The target is a DUF2922 domain-containing protein from Tepidibacter.

Target sequence: MEKRLDMKFVKSDGKKVTVKVHSLKDDVDDSAIDALMDYIVSKNLFKFSGESIVKKESAEIVTTQTENVHIN

Starting nanobody binder, numbered sequentially along the chain: EVQLVESGGGLVQAGGSLRLSCAASGSTAPRWDRRWYRQAPGKQRELVASIMILEVTYYVDSVKGRFTISRDNAENTLYLQMNSLKPEDTAVYYCWDLLRPNSPIDYWGQGTQVTVSS

Computed backbone of the complex, before any changes:
């Protein structure tokens, strides 16, 4: 199974930005994600189109499963 | 105690590529945040790129699409692949390390010179 993490934040202009993590490891727990999002907000080091991140909004893990079909 | 040593700098013509390395010693713990900074003569040190836990990356706009930050946890080494180099990228490049999100202590390398000629 492949997992993707989408972390959504609110910027200083009130608009939203999504930070995506491809190929997320299977054993990542929600507390690690929450702590990382808090870190990103608290350090205020990241600019998106000139705007800072001011709060976390949501996070989603999207899981994709591929199943092989036997063909002759 | 963490020690950081940069290497891979040098002189390169505009349009060229360099790969910087930062070897870390003193701790094998997963790093919360690892960064590259640069400082051009007469200017303040500025953030270039960051790689955080969960492989979350950030790049300043001026290098986005040209630079790639990466790491090798087995070798405790941070990398910066710099492509399509411009004279404006000329600076001393420093690696930076933070072991935990709220640690009062961060670590700096000694720097490596990158010079891009026109």
């Amino acid at each position: 199974m492949e997992k993707r993490l989408d972390m959504k934040f609110v910027k200083s202009d009130g608009k939203k930005v999504t930070v995506k993590v491809h190929s997320l490891k299977d054993d990542v727990d929600d507390s690690a994600i929450d702590a990382l999002m808090d870190y990103i907000v608290s350090k205020n080091l990241f600019k998106f189109s000139g705007e800072s991140i001011v709060k976390k909004e949501s996070a989603e893990i999207v899981t994709t499963q591929t199943e092989n079909v036997h063909i002759n | 105690e963490v020690q950081l040593v940069e290497s891979g700098g040098g002189l390169v013509q505009a349009g060229g590529s360099l790969r910087l390395s930062c070897a870390a010693s003193g701790s094998t713990a997963p790093r919360w945040d690892r960064r590259w900074y640069r400082q051009a003569p007469g200017k303040q040190r500025e953030l270039v790129a960051s790689i955080m836990i969960l492989e979350v990356t950030y790049y300043v706009d001026s290098v986005k699409g040209r630079f790639t930050i990466s790491r090798d946890n087995a070798e405790n080494t941070l990398y910066l692949q710099m492509n399509s180099l411009k004279p404006e990228d000329t600076a001393v490049y420093y690696c930076w390390d933070l072991l935990r999100p709220n640690s009062p202590i961060d670590y700096w390398g000694q720097g490596t010179q990158v010079t891009v000629s026109s």

All structures and outcomes described here are computed, and none is an experimental measurement.

## Mutant 1: positions 33 and 52

Asp33Ala with Met52Tyr in the binder, compared with the starting sequence, produces much looser predicted binding. No reliable binding mode emerges. In the parent sequence, Asp33 of CDR1 hydrogen-bonds to target Tyr39, while Met52 of CDR2 lies against target Leu36, Tyr39, Ile40 and Phe46. Alanine cannot supply that side-chain bond, and a rigid ring may fit poorly where methionine can bend.

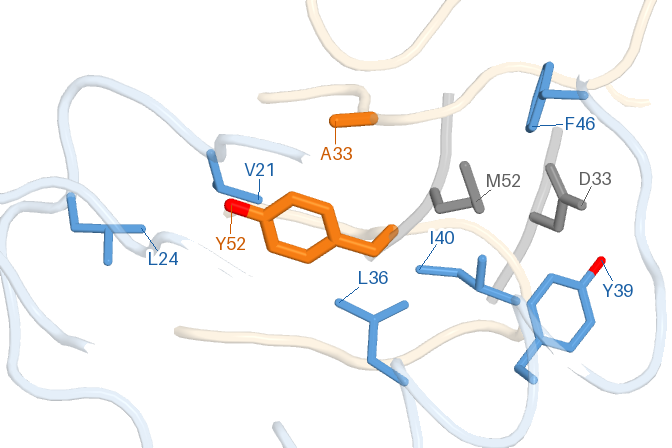
Met52Tyr and Asp33Ala near target Leu36, Tyr39, Ile40 and Phe46, with old side chains gray, new ones orange and target residues blue. Here and below, any dashes link polar atoms that lie close in one sampled model; the text follows the consensus of the predictions, so the two can differ.

## Mutant 2: positions 35 and 50

Judged against the parent sequence, Arg35Ile with Ser50Tyr confers greatly diminished predicted binding. The original Arg35 also hydrogen-bonds to target Tyr39, and Ser50 touches target Phe46. The model cannot place the mutant with confidence, perhaps because one change removes a polar partner while the other crowds a small site.

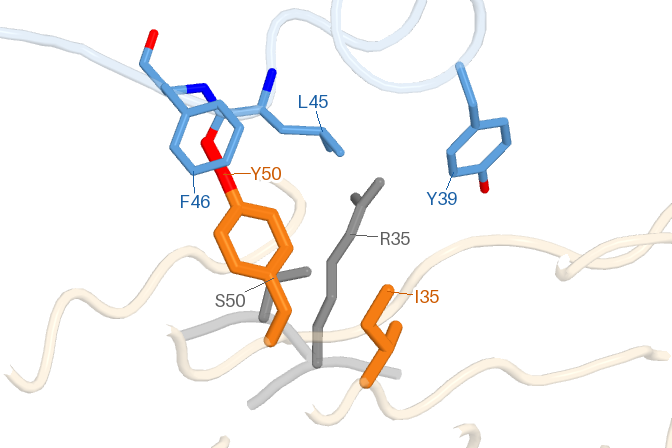
Ser50Tyr and Arg35Ile beside target Tyr39, Leu45 and Phe46.

## Mutant 3: positions 35 and 54

The calculations indicate that Arg35Met with Leu54Ala strongly disfavors complex formation. Leu54 in CDR2 ordinarily covers target Val28, Ile33 and Leu36, a hydrophobic patch that alanine is probably too short to fill. Arginine's hydrogen-bonding group disappears too, and the docking becomes uncertain.

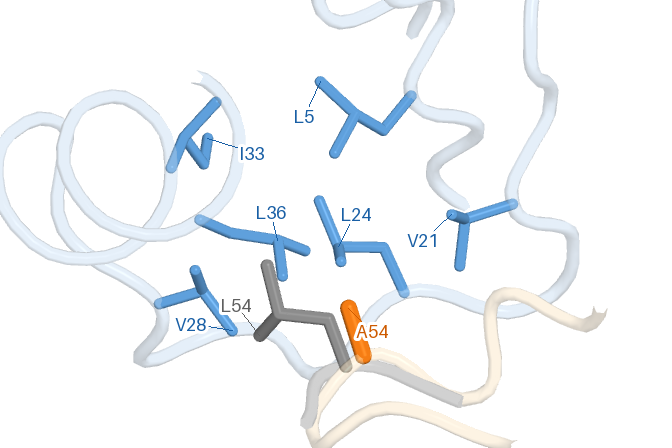
Leu54Ala, overlaid on the parent pose, near target Val28, Ile33 and Leu36.

## Mutant 4: positions 98 and 101

Leu98Ala with Pro101Met produces looser modelled binding than the parent sequence. Both original CDR3 residues rest on target Tyr39. Met101 keeps this contact, but Ala98 has no consistent partner. The binder also loses the Arg35 hydrogen bond and Trp32's contact with target Leu36, suggesting that CDR3 helps seat neighboring CDR1.

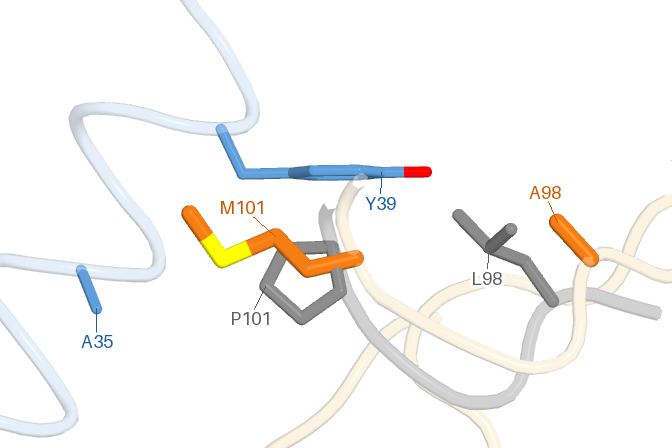
Pro101Met and Leu98Ala beside target Ala35 and Tyr39.

## Mutant 5: positions 50 and 54

Against the parent sequence, Ser50Pro with Leu54Tyr confers improved predicted binding, and both changes are carried forward. Tyr54 retains target Val28 and Leu36 and exchanges Ile33 for Leu24, while position 50 moves from target Phe46 to Leu45. Binder Leu47 also gains target Leu45, and binder Val56 trades target Met7 for Phe46. The Arg35 hydrogen bond and Met52's contact with target Leu36 are lost. Better coverage of the target's hydrophobic loop residues may outweigh these losses, although neither change can be credited alone.

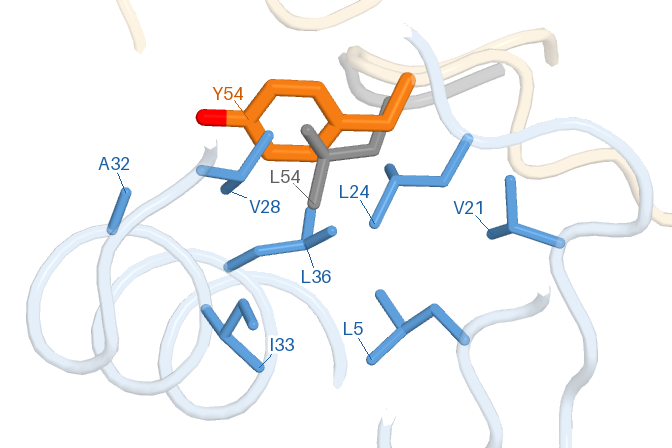
Leu54Tyr among target Leu24, Val28, Ile33 and Leu36.

## Mutant 6: positions 54 and 98

The calculations indicate that Tyr54Met with Leu98Trp disfavors association relative to the new parent sequence. Met54 holds target Val28 and Leu36 and adds Ala32 and Ile33, but gives up Leu24. Trp98 lies against target Tyr39, which leucine only grazed. The contacts do not readily explain the decline, though losing the ring beside target Leu24 may contribute.

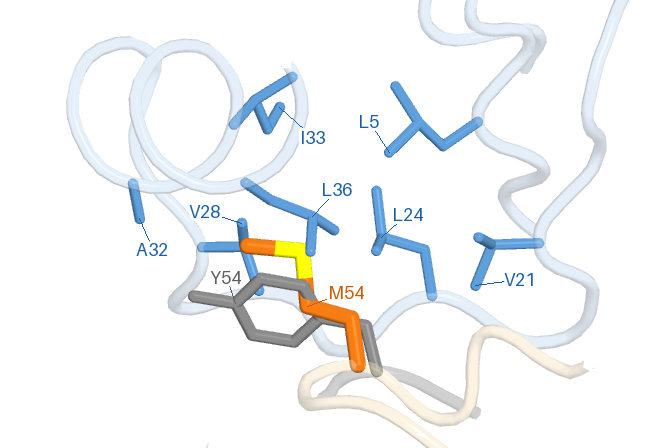
Tyr54Met among target Leu24, Val28, Ala32, Ile33 and Leu36.

## Mutant 7: positions 32 and 58

Trp32Phe with Tyr58Asn produces much looser predicted binding. In CDR1, Phe32 keeps target Leu36 and Tyr39 but no longer reaches Ala35. In CDR2, Tyr58 lay against target Phe46 and Lys47 and hydrogen-bonded to the Lys47 backbone; Asn58 keeps Phe46 and bonds to the Leu45 backbone instead. Binder Met52 takes over target Leu45 from Leu47 and Pro50, and the Arg35 hydrogen bond returns. These new bonds apparently cannot compensate for the reduced aromatic surface.

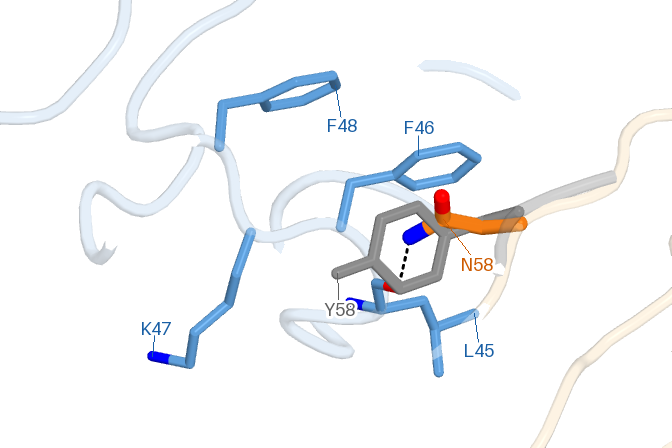
Tyr58Asn beside target Leu45, Phe46, Lys47 and Phe48.

## Mutant 8: positions 33 and 54

Judged against the parent sequence, Asp33Trp with Tyr54Leu confers sharply diminished predicted binding. The complex is no longer well defined. Leucine served at position 54 in the starting design, so suspicion falls more on tryptophan, which replaces the small carboxylate partner of target Tyr39 with a bulky ring.

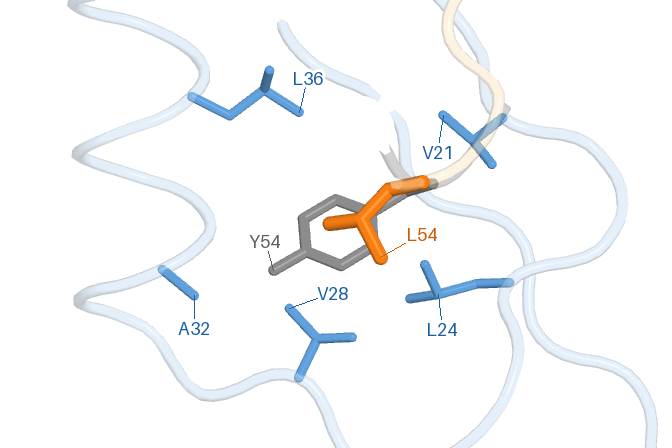
Tyr54Leu, overlaid on the parent pose, near target Leu24, Val28 and Leu36.

## Mutant 9: positions 33 and 101

The model indicates that Asp33Trp with Pro101Ile strongly disfavors complex formation. Both original residues touch target Tyr39, and the mutant finds no dependable orientation. Since a complex persisted with methionine at 101, the loss of Asp33 is again the likelier cause.

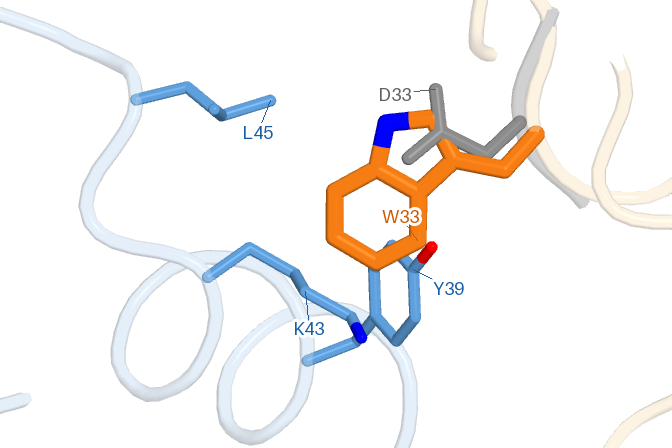
Asp33Trp, overlaid on the parent pose, near target Tyr39, Lys43 and Leu45.

## Mutant 10: positions 35 and 101

Arg35Glu with Pro101Leu produces far looser computed binding than the parent sequence. Arg35 now rests on target Leu45, and Pro101 on target Tyr39. Glutamate shortens the side chain and reverses its charge near the binder's own Asp33, while leucine removes proline's restraint on CDR3. Either could account for the uncertain placement.

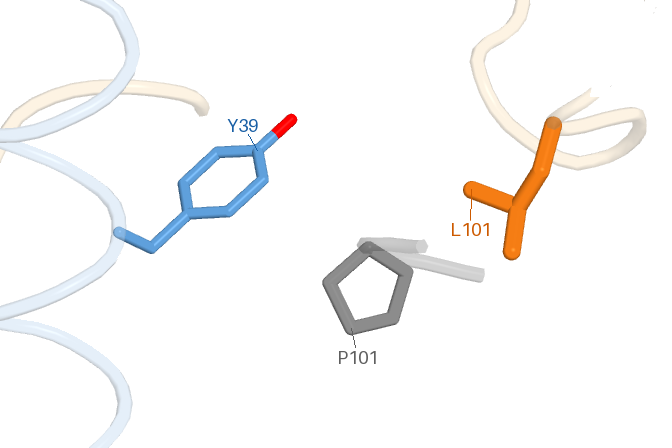
Pro101Leu, overlaid on the parent pose, beside target Tyr39.

## Mutant 11: positions 35 and 58

Arg35Gln with Tyr58Gln confers greatly diminished predicted binding, with no convincing arrangement of the two proteins. The original residues together cover target Leu45, Phe46 and Lys47. Glutamine can form hydrogen bonds, but probably offers this loop too little nonpolar surface.

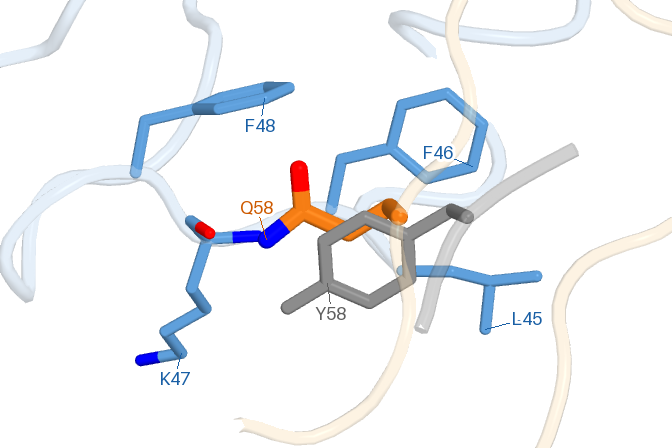
Tyr58Gln, overlaid on the parent pose, along target Leu45 to Phe48.

## Mutant 12: positions 54 and 58

The calculations indicate that Tyr54Arg with Tyr58Lys strongly disfavors association. The docking is unresolved. Charged side chains replace the rings that met target Leu24, Val28 and Leu36 at one site and Phe46 at the other, and burying charge against such residues is generally costly.

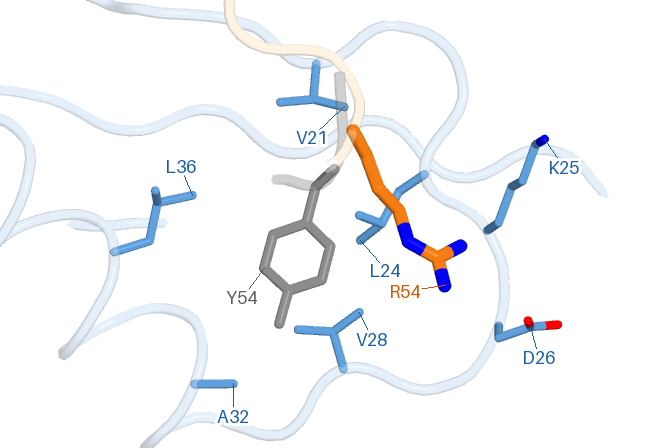
Tyr54Arg, overlaid on the parent pose, near target Leu24, Lys25, Asp26, Val28 and Leu36.

## Mutant 13: positions 54 and 58

Tyr54Thr with Tyr58Phe produces much looser predicted binding than the parent sequence, and no trustworthy pose. Threonine is probably too short to span target Leu24, Val28 and Leu36. Phenylalanine preserves a ring for target Phe46 but lacks the hydroxyl, a possible source of the bond to the target's Lys47 backbone.

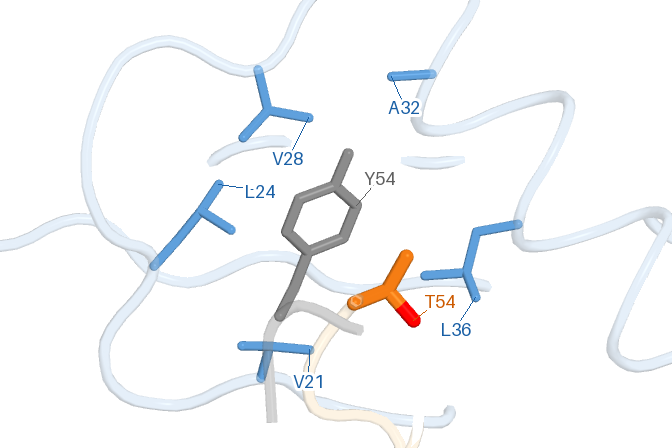
Tyr54Thr, overlaid on the parent pose, near target Leu24, Val28 and Leu36.

## Mutant 14: positions 53 and 54

Against the parent sequence, Ile53Phe with Tyr54Arg confers markedly diminished predicted binding. Ile53 and Tyr54 ordinarily share target Leu36. Extra bulk at the first position and charge at the second may each disturb that fit, and the model settles on no clear alternative.

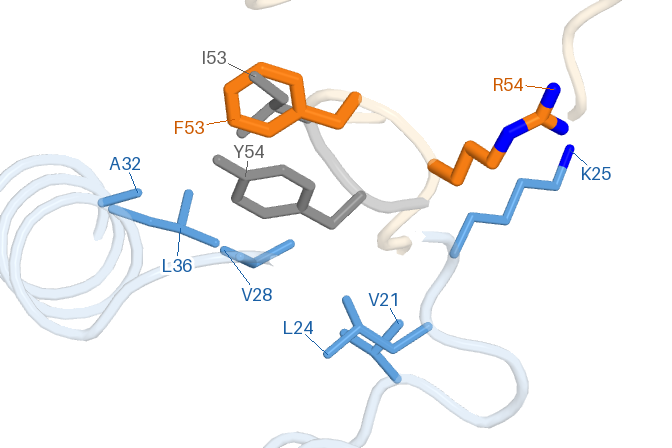
Tyr54Arg and Ile53Phe, overlaid on the parent pose, near target Leu24, Val28 and Leu36.

## Mutant 15: positions 35 and 58

The model indicates that Arg35Met with Tyr58Phe strongly disfavors complex formation. Both replacements could in principle preserve nonpolar contact with target Leu45 and Phe46, yet no reliable complex results. This suggests that arginine's charged end, tyrosine's hydroxyl or both matter beyond simple packing.

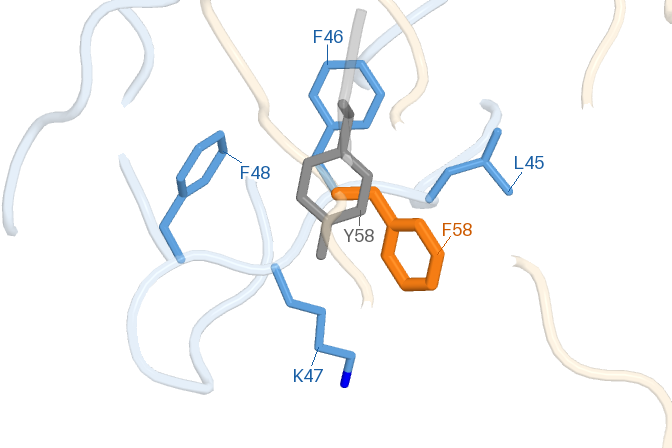
Tyr58Phe, overlaid on the parent pose, along target Leu45 to Phe48.

## Mutant 16: positions 53 and 54

Ile53Thr with Tyr54Asp produces far looser modelled binding than the parent sequence, leaving the binder's position in doubt. Both side chains facing target Leu36 become smaller and more polar, and aspartate would likely shed water there without gaining a partner.

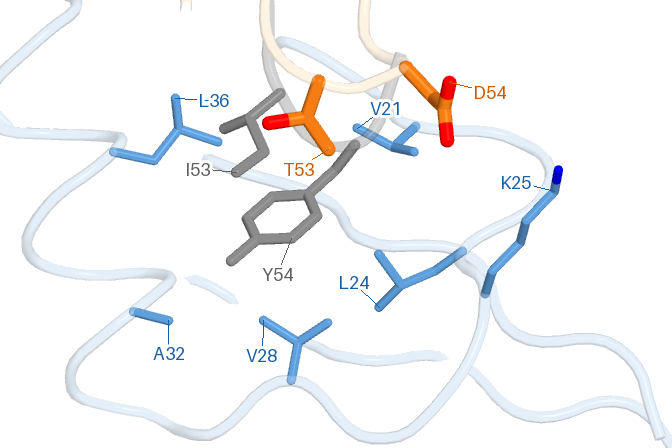
Tyr54Asp and Ile53Thr, overlaid on the parent pose, near target Leu24, Val28 and Leu36.

## Mutant 17: positions 33 and 54

Asp33Met with Tyr54Ala confers greatly diminished predicted binding. The binder adopts a different pose, in which Met33 leaves target Tyr39 for Val21, and Ala54 leaves the patch around target Leu36 for Tyr39. Removing a hydrogen bond and a large hydrophobic contact together seems to release the original orientation.

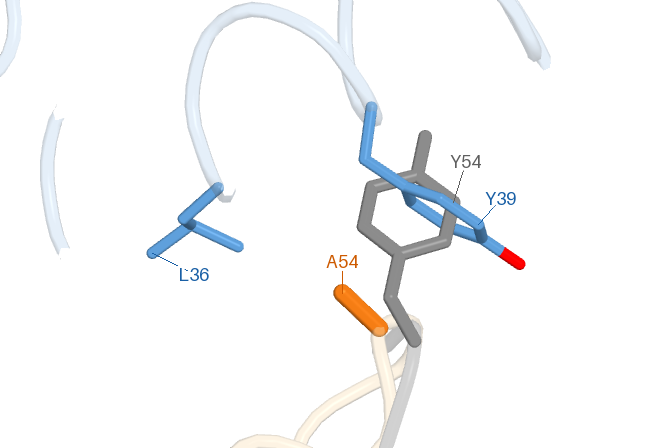
Tyr54Ala near target Leu36 and Tyr39, with the earlier binder overlaid on the new pose.

## Mutant 18: positions 50 and 98

The calculations indicate that Pro50Val with Leu98Met favors complex formation over the parent sequence, and both changes are kept. Where proline pressed on target Leu45, valine only brushes Leu45 and Phe46. Met98, like leucine, grazes target Tyr39, and also lightly meets Lys43. Binder Leu47 loses target Leu45, while Tyr58 regains target Phe48. The direct contacts explain little, so the benefit may be indirect, perhaps through better seating of Tyr58.

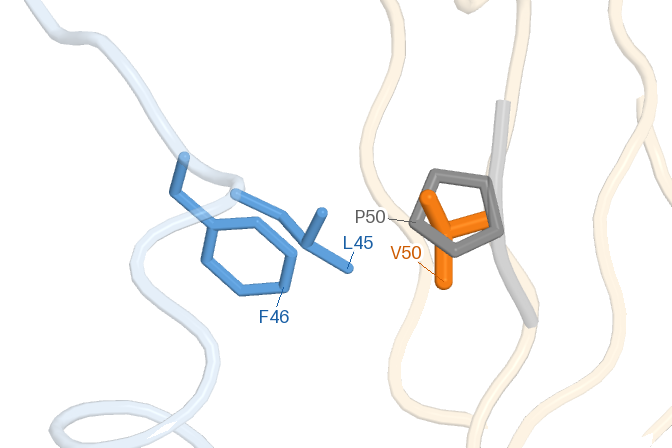
Pro50Val beside target Leu45 and Phe46.

## What the target asks of a binder

The best design is mutant 18, which carries Ser50Val, Leu54Tyr and Leu98Met. It has a confidently modelled interface and far better predicted binding than the starting design.

Final sequence: EVQLVESGGGLVQAGGSLRLSCAASGSTAPRWDRRWYRQAPGKQRELVAVIMIYEVTYYVDSVKGRFTISRDNAENTLYLQMNSLKPEDTAVYYCWDMLRPNSPIDYWGQGTQVTVSS

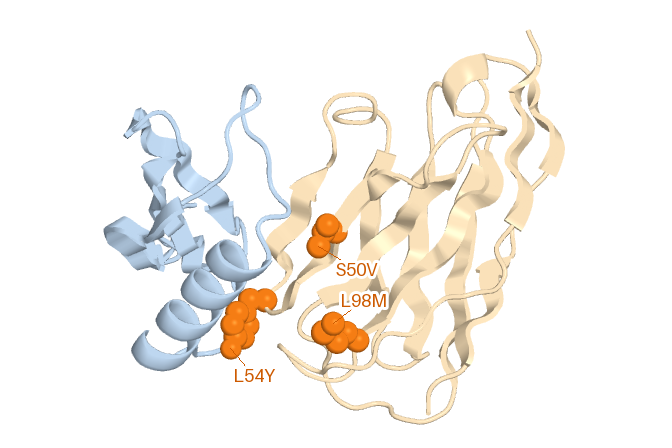
The final complex, with the target pale blue, the binder pale orange and side chains that differ from the start as orange spheres.

The predictions favor a largely hydrophobic interface with a few well-placed polar groups. On the target helix, Tyr39 is surrounded by binder Trp32, Asp33, Met52 and Pro101, with aspartate supplying a hydrogen bond. The target patch of Leu24, Val28 and Leu36 suits a large, uncharged side chain at binder position 54, tyrosine in the best design, with Ile53 alongside. Along the target loop from Leu45 to Phe48, the model prefers binder Arg35 against Leu45, Met52 and Val56 against Phe46, and Tyr58 covering Phe46 to Phe48 while bonding to the Lys47 backbone. Binder positions 50 and 98 make only light contact and accommodate a compact residue and a flexible nonpolar one, respectively.

The predictions argue against replacing binder Asp33, Arg35 or Tyr58, and against small or charged residues at position 54. Because every mutant carries two changes, these preferences are inferred from recurring patterns, and no single substitution is tested in isolation.